# Side-chain changes in a minibinder against a DUF2794 protein

The binder covers a surface made of one face of a helix, a neighbouring strand and a proline-rich loop near the N terminus. This surface belongs to a DUF2794 domain-containing protein from Alphaproteobacteria.

Target sequence: MTMDAIPPAPSAPSAPNPQQVAFDRREMSVIMSLYGRMVAAGEWRDYGISCLRDLAVFSVFRRTAEHPLYRIEKHPKLRNRQGLYAVVGMDGQILKRGSDLKAVLRVLERKLIRAVK

Starting binder, 78 residues: MQIYATKRGERVYAVPMDGELYLFVANVPRAYRLLRADPDVTLHAGGRIYSARVEEVDPEPDFVILRITEIRYRGEAQ

Here is the predicted structure of the unmutated complex.
Amino acid sequence: MTMDAIPPAPSAPSAPNPQQVAFDRREMSVIMSLYGRMVAAGEWRDYGISCLRDLAVFSVFRRTAEHPLYRIEKHPKLRNRQGLYAVVGMDGQILKRGSDLKAVLRVLERKLIRAVK
Amino acid sequence: MQIYATKRGERVYAVPMDGELYLFVANVPRAYRLLRADPDVTLHAGGRIYSARVEEVDPEPDFVILRITEIRYRGEAQ
């Protein structure tokens, strides 16, 4: 059996299953605006992204292959309870949760102000 | 699983959106400069290796969005 000659949007590296949670373009832009500033300040060096059945995770690292400093999570099933988004610290402690991603990420922007000094 | 692009030792995660793959790359790191100079990348997914090309879609003050295009299977990772 030959494969289709027209490759769809990268089916071989395959887009995630529609049942998986992912950040949309606007959410990624908000996260990356903060990340880019923190990288420029020398605070963060690497990130990872996971798209899972119940949540999407943006993990932030000081150095590649170490413990994540923070995780930025999107939990659609928690939207009407404690909030769609969370920032989680190194110990697994929820630092902030809420429905507005920019507002939730403000907990991390305090560290940016210190770095820019 | 994770999908990522590499170029000369730099690694950037690929994000699938709307049937396409994108790179979100901070403007300061070496990776962005390499991708601007030469848009050809190696793409890695599930133990497979592909060649691909990036094109800039949306510049922002602190990062850039690049679309991954022209994906061709090259083989399995060693």

However reasonable they look, the structures and binding effects described here are computed predictions, and none has been measured. Each mutant is made from, and compared with, the best design so far, called the reference.

## A45S

A45S leaves predicted binding about the same, so the starting design remains the reference. Binder A45, in strand 5, rests against P13 in the target's loop, and serine does likewise. The added hydroxyl keeps the side chain small and seems to be tolerated beside the proline ring.

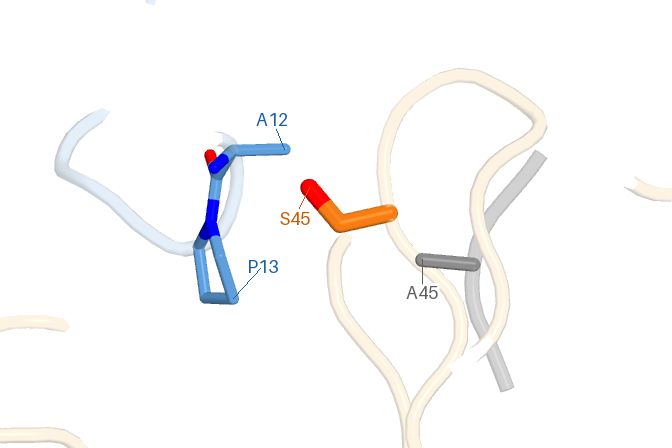
A45S beside target A12 and P13, with the old side chain in gray, the new one in orange and target residues in blue. Dashes in these pictures mark polar contacts in a single prediction; the discussion ignores those that don't recur across predictions.

## E20V

E20V is level with the reference by the score and is not kept. The glutamate, in binder strand 4, has no lasting partner on the target, and valine only grazes target S14. Binder P16 meanwhile loses its contact with target A15. A hydrophobic group probably offers little where there is so little to bury it against.

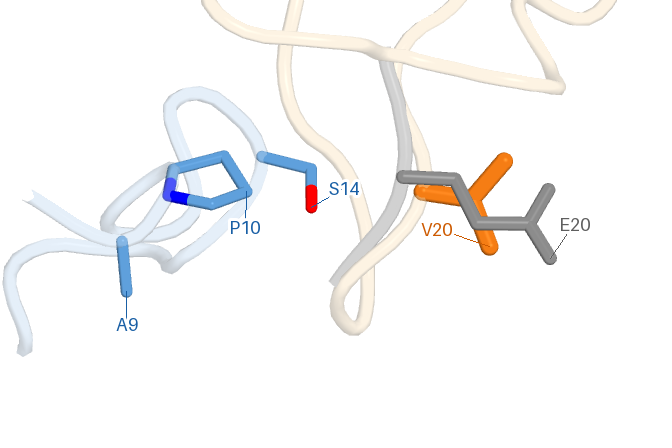
E20V with target A9, P10 and S14.

## Y13W

The Y13W mutant is predicted to bind more tightly and becomes the reference. Tyrosine in binder strand 2 lies against Y47 and G48 of the target strand. Tryptophan keeps both contacts and adds a hydrogen bond to the backbone of target Y47. Its indole combines a broad, flat face with an NH donor, and the new bond is a likely source of the gain.

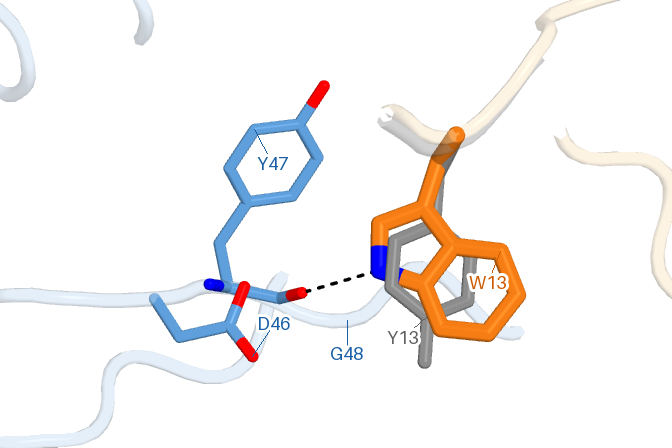
Y13W with target D46, Y47 and G48.

## F24W

F24W is expected neither to help nor to hurt, and phenylalanine stays. From strand 4, binder F24 covers M28 and M32 of the target helix and forms a backbone hydrogen bond with target Y47. Tryptophan preserves all this and also reaches target R25 and S29. Touching more residues does not by itself improve a design.

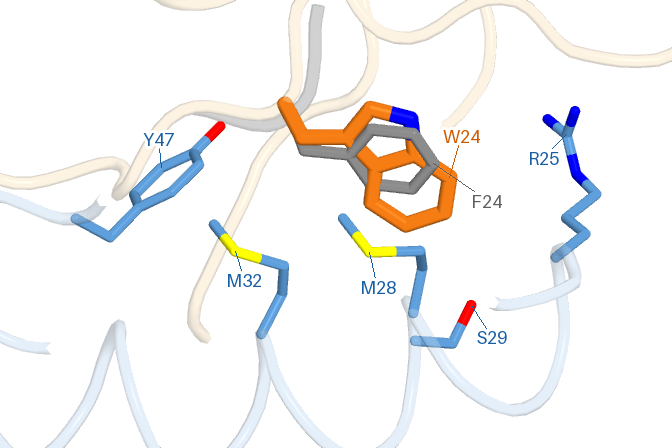
F24W among target R25, M28, S29, M32 and Y47.

## V15K

V15K brings a predicted loss and is discarded. Valine in binder strand 3 only just reaches target M28 and I49. Lysine lies against the methionine but not the isoleucine, and binder W13 loses contact with target G48. Placing a charged group near these nonpolar side chains probably costs more than the lysine's carbon chain recovers.

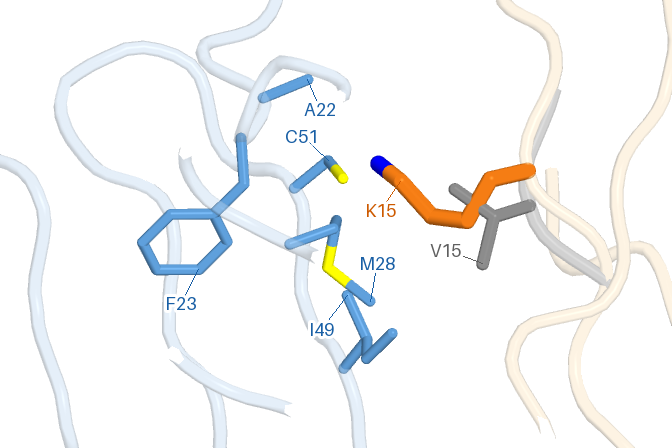
V15K with target A22, F23, M28, I49 and C51.

## A45L

The A45L mutant is inferior by the score, so alanine is retained. Alanine sits against target P13, whereas leucine finds no consistent partner. Contacts of binder Y50 with target P13 and binder Y73 with target P10 also disappear. Since serine is tolerated here, the likely problem is bulk, which may keep the target loop from settling against the binder.

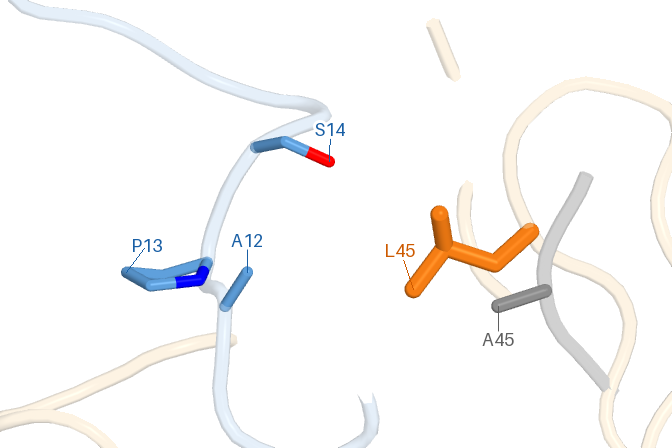
A45L beside target A12, P13 and S14.

## V15L

V15L is expected to help, and it joins Y13W in the reference. Where valine makes glancing contact with target M28 and I49, leucine nestles against both. Longer by one carbon and still uncharged, it appears to fill the space between the target's helix and strand without the polarity of lysine.

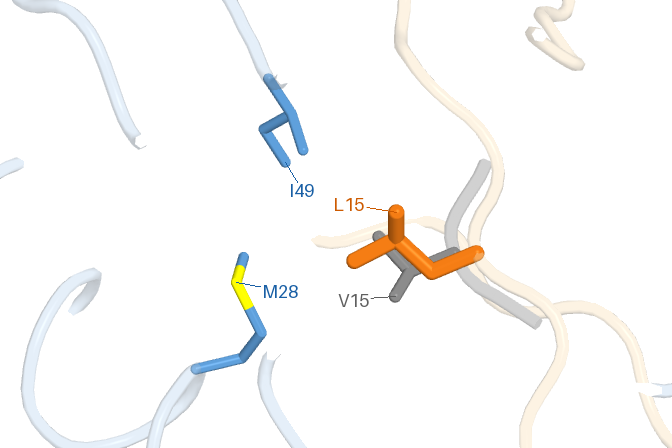
V15L with target M28 and I49.

## R48M

R48M makes no appreciable difference to the score, and the reference stands. Both arginine and methionine at this position in binder strand 6 lean on target P10. The contact probably depends on the nonpolar stretch that the two side chains share, with little contribution from the charge.

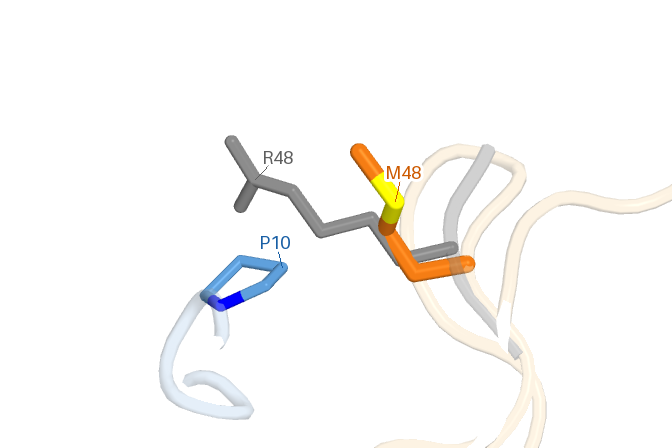
R48M beside target P10.

## I3D

I3D gives a predicted gain and is carried forward. Isoleucine in the binder's N-terminal loop rests on target P13, while aspartate only brushes target P13 and S14. Binder P16 also loses contact with target A15. These diminished contacts do not explain the improvement.

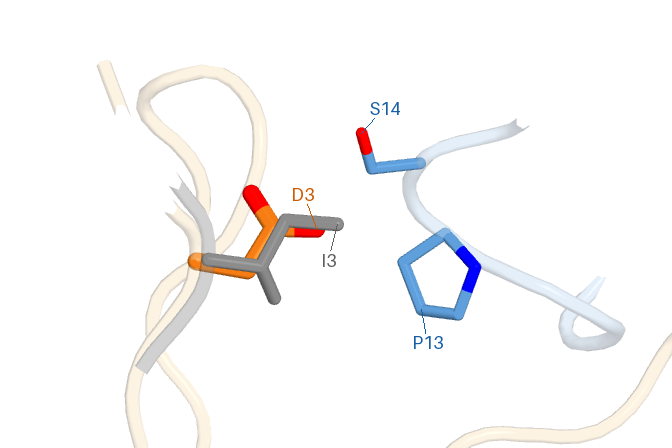
I3D with target P13 and S14.

## L15V

With L15V, which restores the starting residue, the design is predicted to bind much more weakly, so leucine stays. Valine still meets target M28 but no longer reaches target I49, and a new contact between binder Y50 and target P10 does not compensate. This supports the inference that binder position 15 should span both hydrophobic partners.

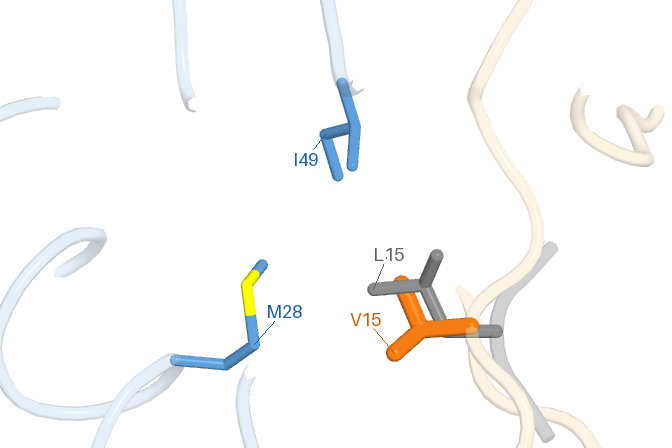
L15V with target M28 and I49.

## Y22L

The Y22L mutant scores about the same as the reference and is set aside. Tyrosine in binder strand 4 lies along target R25 and hydrogen bonds to it, whereas leucine retains only the packing. The bond may be worth little because water can readily satisfy an arginine at a protein surface.

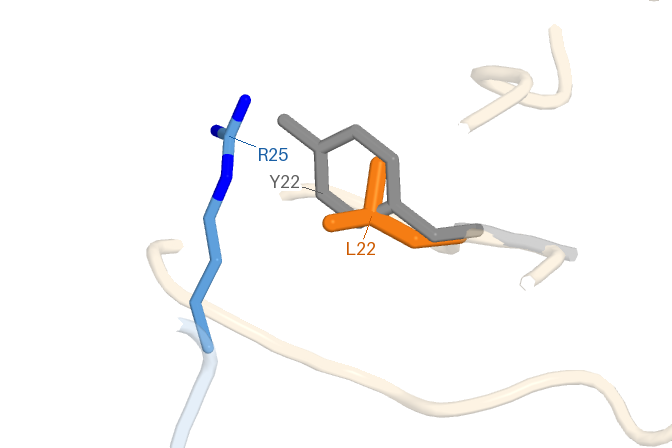
Y22L beside target R25.

## A26P

A26P is expected to hurt and is not adopted. Alanine in this binder loop touches Y35 and V39 of the target helix. Proline contacts target M32 and Y35 instead, while binder V28 picks up target A40. The proline ring restricts the backbone and removes its NH, so it may hold the loop in a less suitable shape.

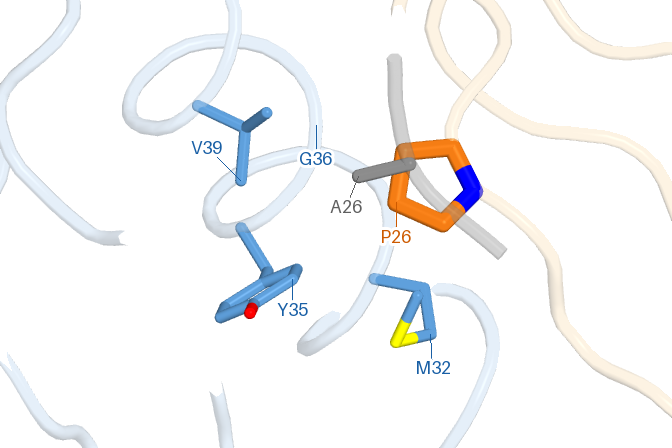
A26P with target M32, Y35, G36 and V39.

## D62R

D62R causes a large predicted loss, and aspartate is kept. Binder D62, in a loop, lies against target S33, G36 and R37 and forms a salt bridge with the last. Arginine still touches target G36 and R37, but it replaces an attractive pair with two positive charges, a plausible cause of the loss. The disturbance also spreads: binder Y22 separates from target R25, and binder A26 from target V39.

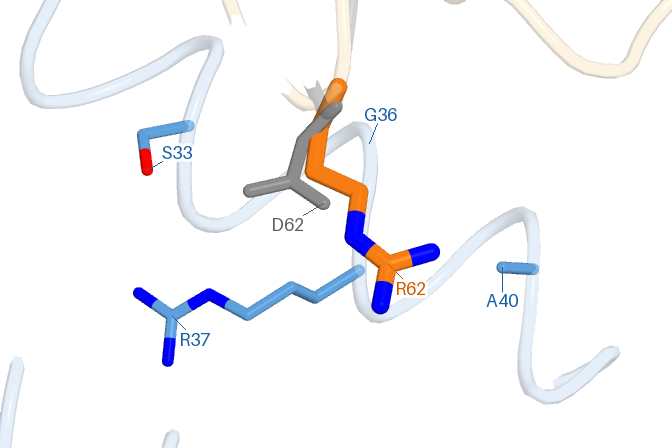
D62R with target S33, G36, R37 and A40.

## W13Y

The reversion W13Y is inferior by the score, leaving tryptophan in place. Tyrosine contacts target Y47, G48 and I49 but lacks the hydrogen bond to the target backbone. Binder R11 loses its salt bridge with target D46, and binder A26 its contact with target V39. New contacts from binder F24, V28 and P29 do not offset this. The substitution favors tryptophan in both directions, consistent with a useful role for its hydrogen bond.

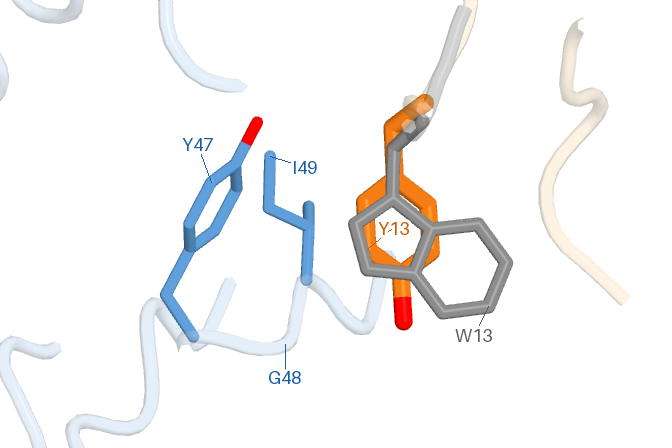
W13Y with target Y47, G48 and I49.

## F63L

The F63L mutant is predicted to bind far more weakly and is dropped. Binder F63 extends from a loop across S29, M32 and S33 of the target helix, and leucine reaches only the first two. Binder F24 also loses its backbone hydrogen bond to target Y47, and binder A26 leaves target Y35 and V39. The broad phenyl ring may help seat this whole region of the binder.

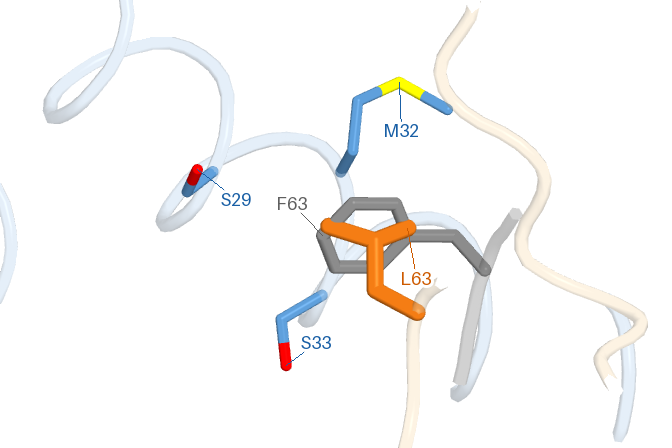
F63L with target S29, M32 and S33.

## Y73A

Y73A is expected to hurt greatly, so the reference is unchanged. Tyrosine in binder strand 8 meets target P7, while alanine has no persistent contact. The binder settles in a different position: its A45 and I71 leave target P13, its P16 leaves the target's P16, and its W13 gains target I49. The aromatic ring may support the binder surface that receives the target loop.

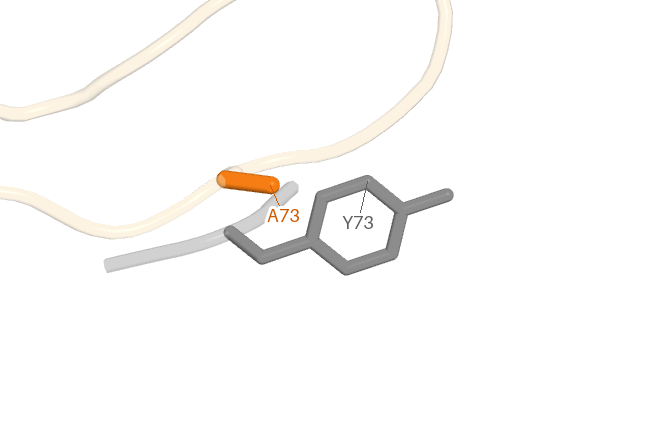
Y73A, with the old binder laid onto the new pose and no target residue near enough to be drawn.

## M17N

By the score, M17N is far inferior, and methionine stays. From strand 3, binder M17 lies across target D24, R25 and M28, whereas the shorter, polar asparagine only skims target R25. The binder moves, its W13 and F24 both lose their hydrogen bonds to target Y47, and its L15 leaves target I49. New contacts from binder V12 and W13 do not rescue it. Methionine thus appears to act as an anchor at the start of the target helix.

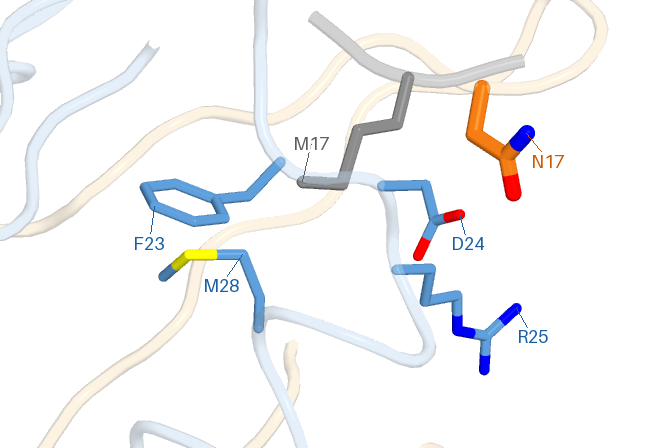
M17N with target F23, D24, R25 and M28.

## F63H

A large predicted loss follows F63H, which is not kept. Histidine preserves the phenylalanine's contacts with target S29, M32 and S33, and adds hydrogen bonds to target S29 and the backbone of target S33. Binder D62 gains a hydrogen bond to target S33 but leaves target G36. As with leucine here, binder F24 loses its backbone bond to target Y47. The site seems to need a side chain that is both aromatic and nonpolar, and the added bonds may not repay the cost of stripping water from histidine.

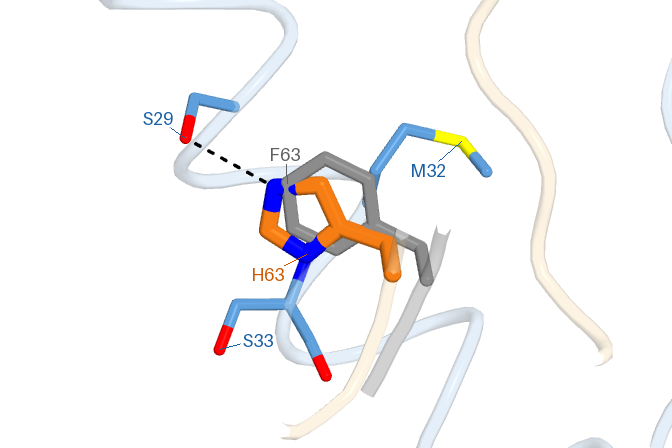
F63H with target S29, M32 and S33.

## Y73F

Y73F is neutral by the score, and tyrosine is retained. Phenylalanine does not maintain the contact with target P7, and binder I71 loses target P13. Both contacts also vanish with alanine, so their loss alone is unlikely to explain that mutant's result. The ring itself seems to matter, perhaps to the binder's own structure, while the hydroxyl appears dispensable.

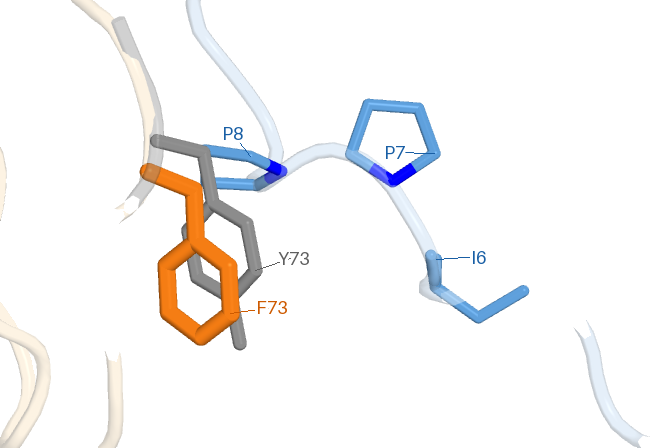
Y73F with target I6, P7 and P8.

## I3D/Y13W/V15L

The best design overall carries I3D/Y13W/V15L. It is far superior to the starting binder by the score, and its interface is predicted with confidence.

Final sequence: MQDYATKRGERVWALPMDGELYLFVANVPRAYRLLRADPDVTLHAGGRIYSARVEEVDPEPDFVILRITEIRYRGEAQ

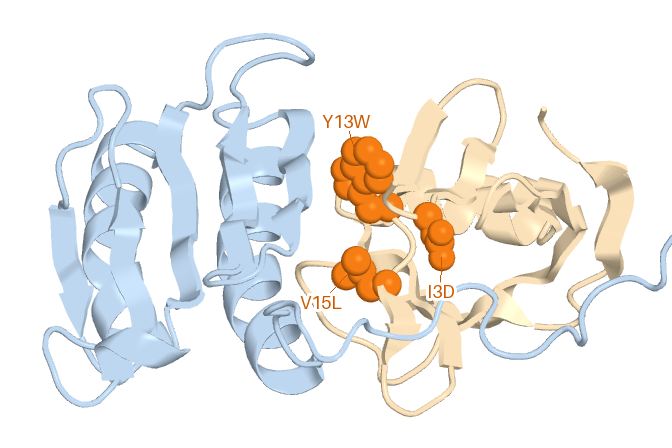
The whole final complex, with the target in pale blue, the binder in pale orange and the side chains that differ from the start as orange spheres.

The predictions favor a binder that joins the target's helix and strand with a hydrophobic patch. Tryptophan at binder position 13 covers the strand and hydrogen bonds to the backbone of target Y47, while leucine at 15 bridges target M28 and I49. Along the helix, the preferred binder residues are a long, nonpolar methionine at 17, an aromatic at 24, alanine rather than proline at 26, and phenylalanine at 63. An acidic side chain at binder position 62 complements target R37.

Near the target's proline-rich loop, the predictions favor a small residue at binder position 45 and an aromatic ring at 73. They also prefer aspartate to isoleucine at 3, for reasons that remain unclear. Binder positions 20, 22 and 48 each tolerate the one replacement tried. The changes to avoid, because they are expected to weaken binding, are those that shorten or charge binder position 15, make 17 short and polar, crowd 45, put a positive charge at 62, trade the phenyl ring at 63 for an aliphatic or polar group, or remove the ring at 73.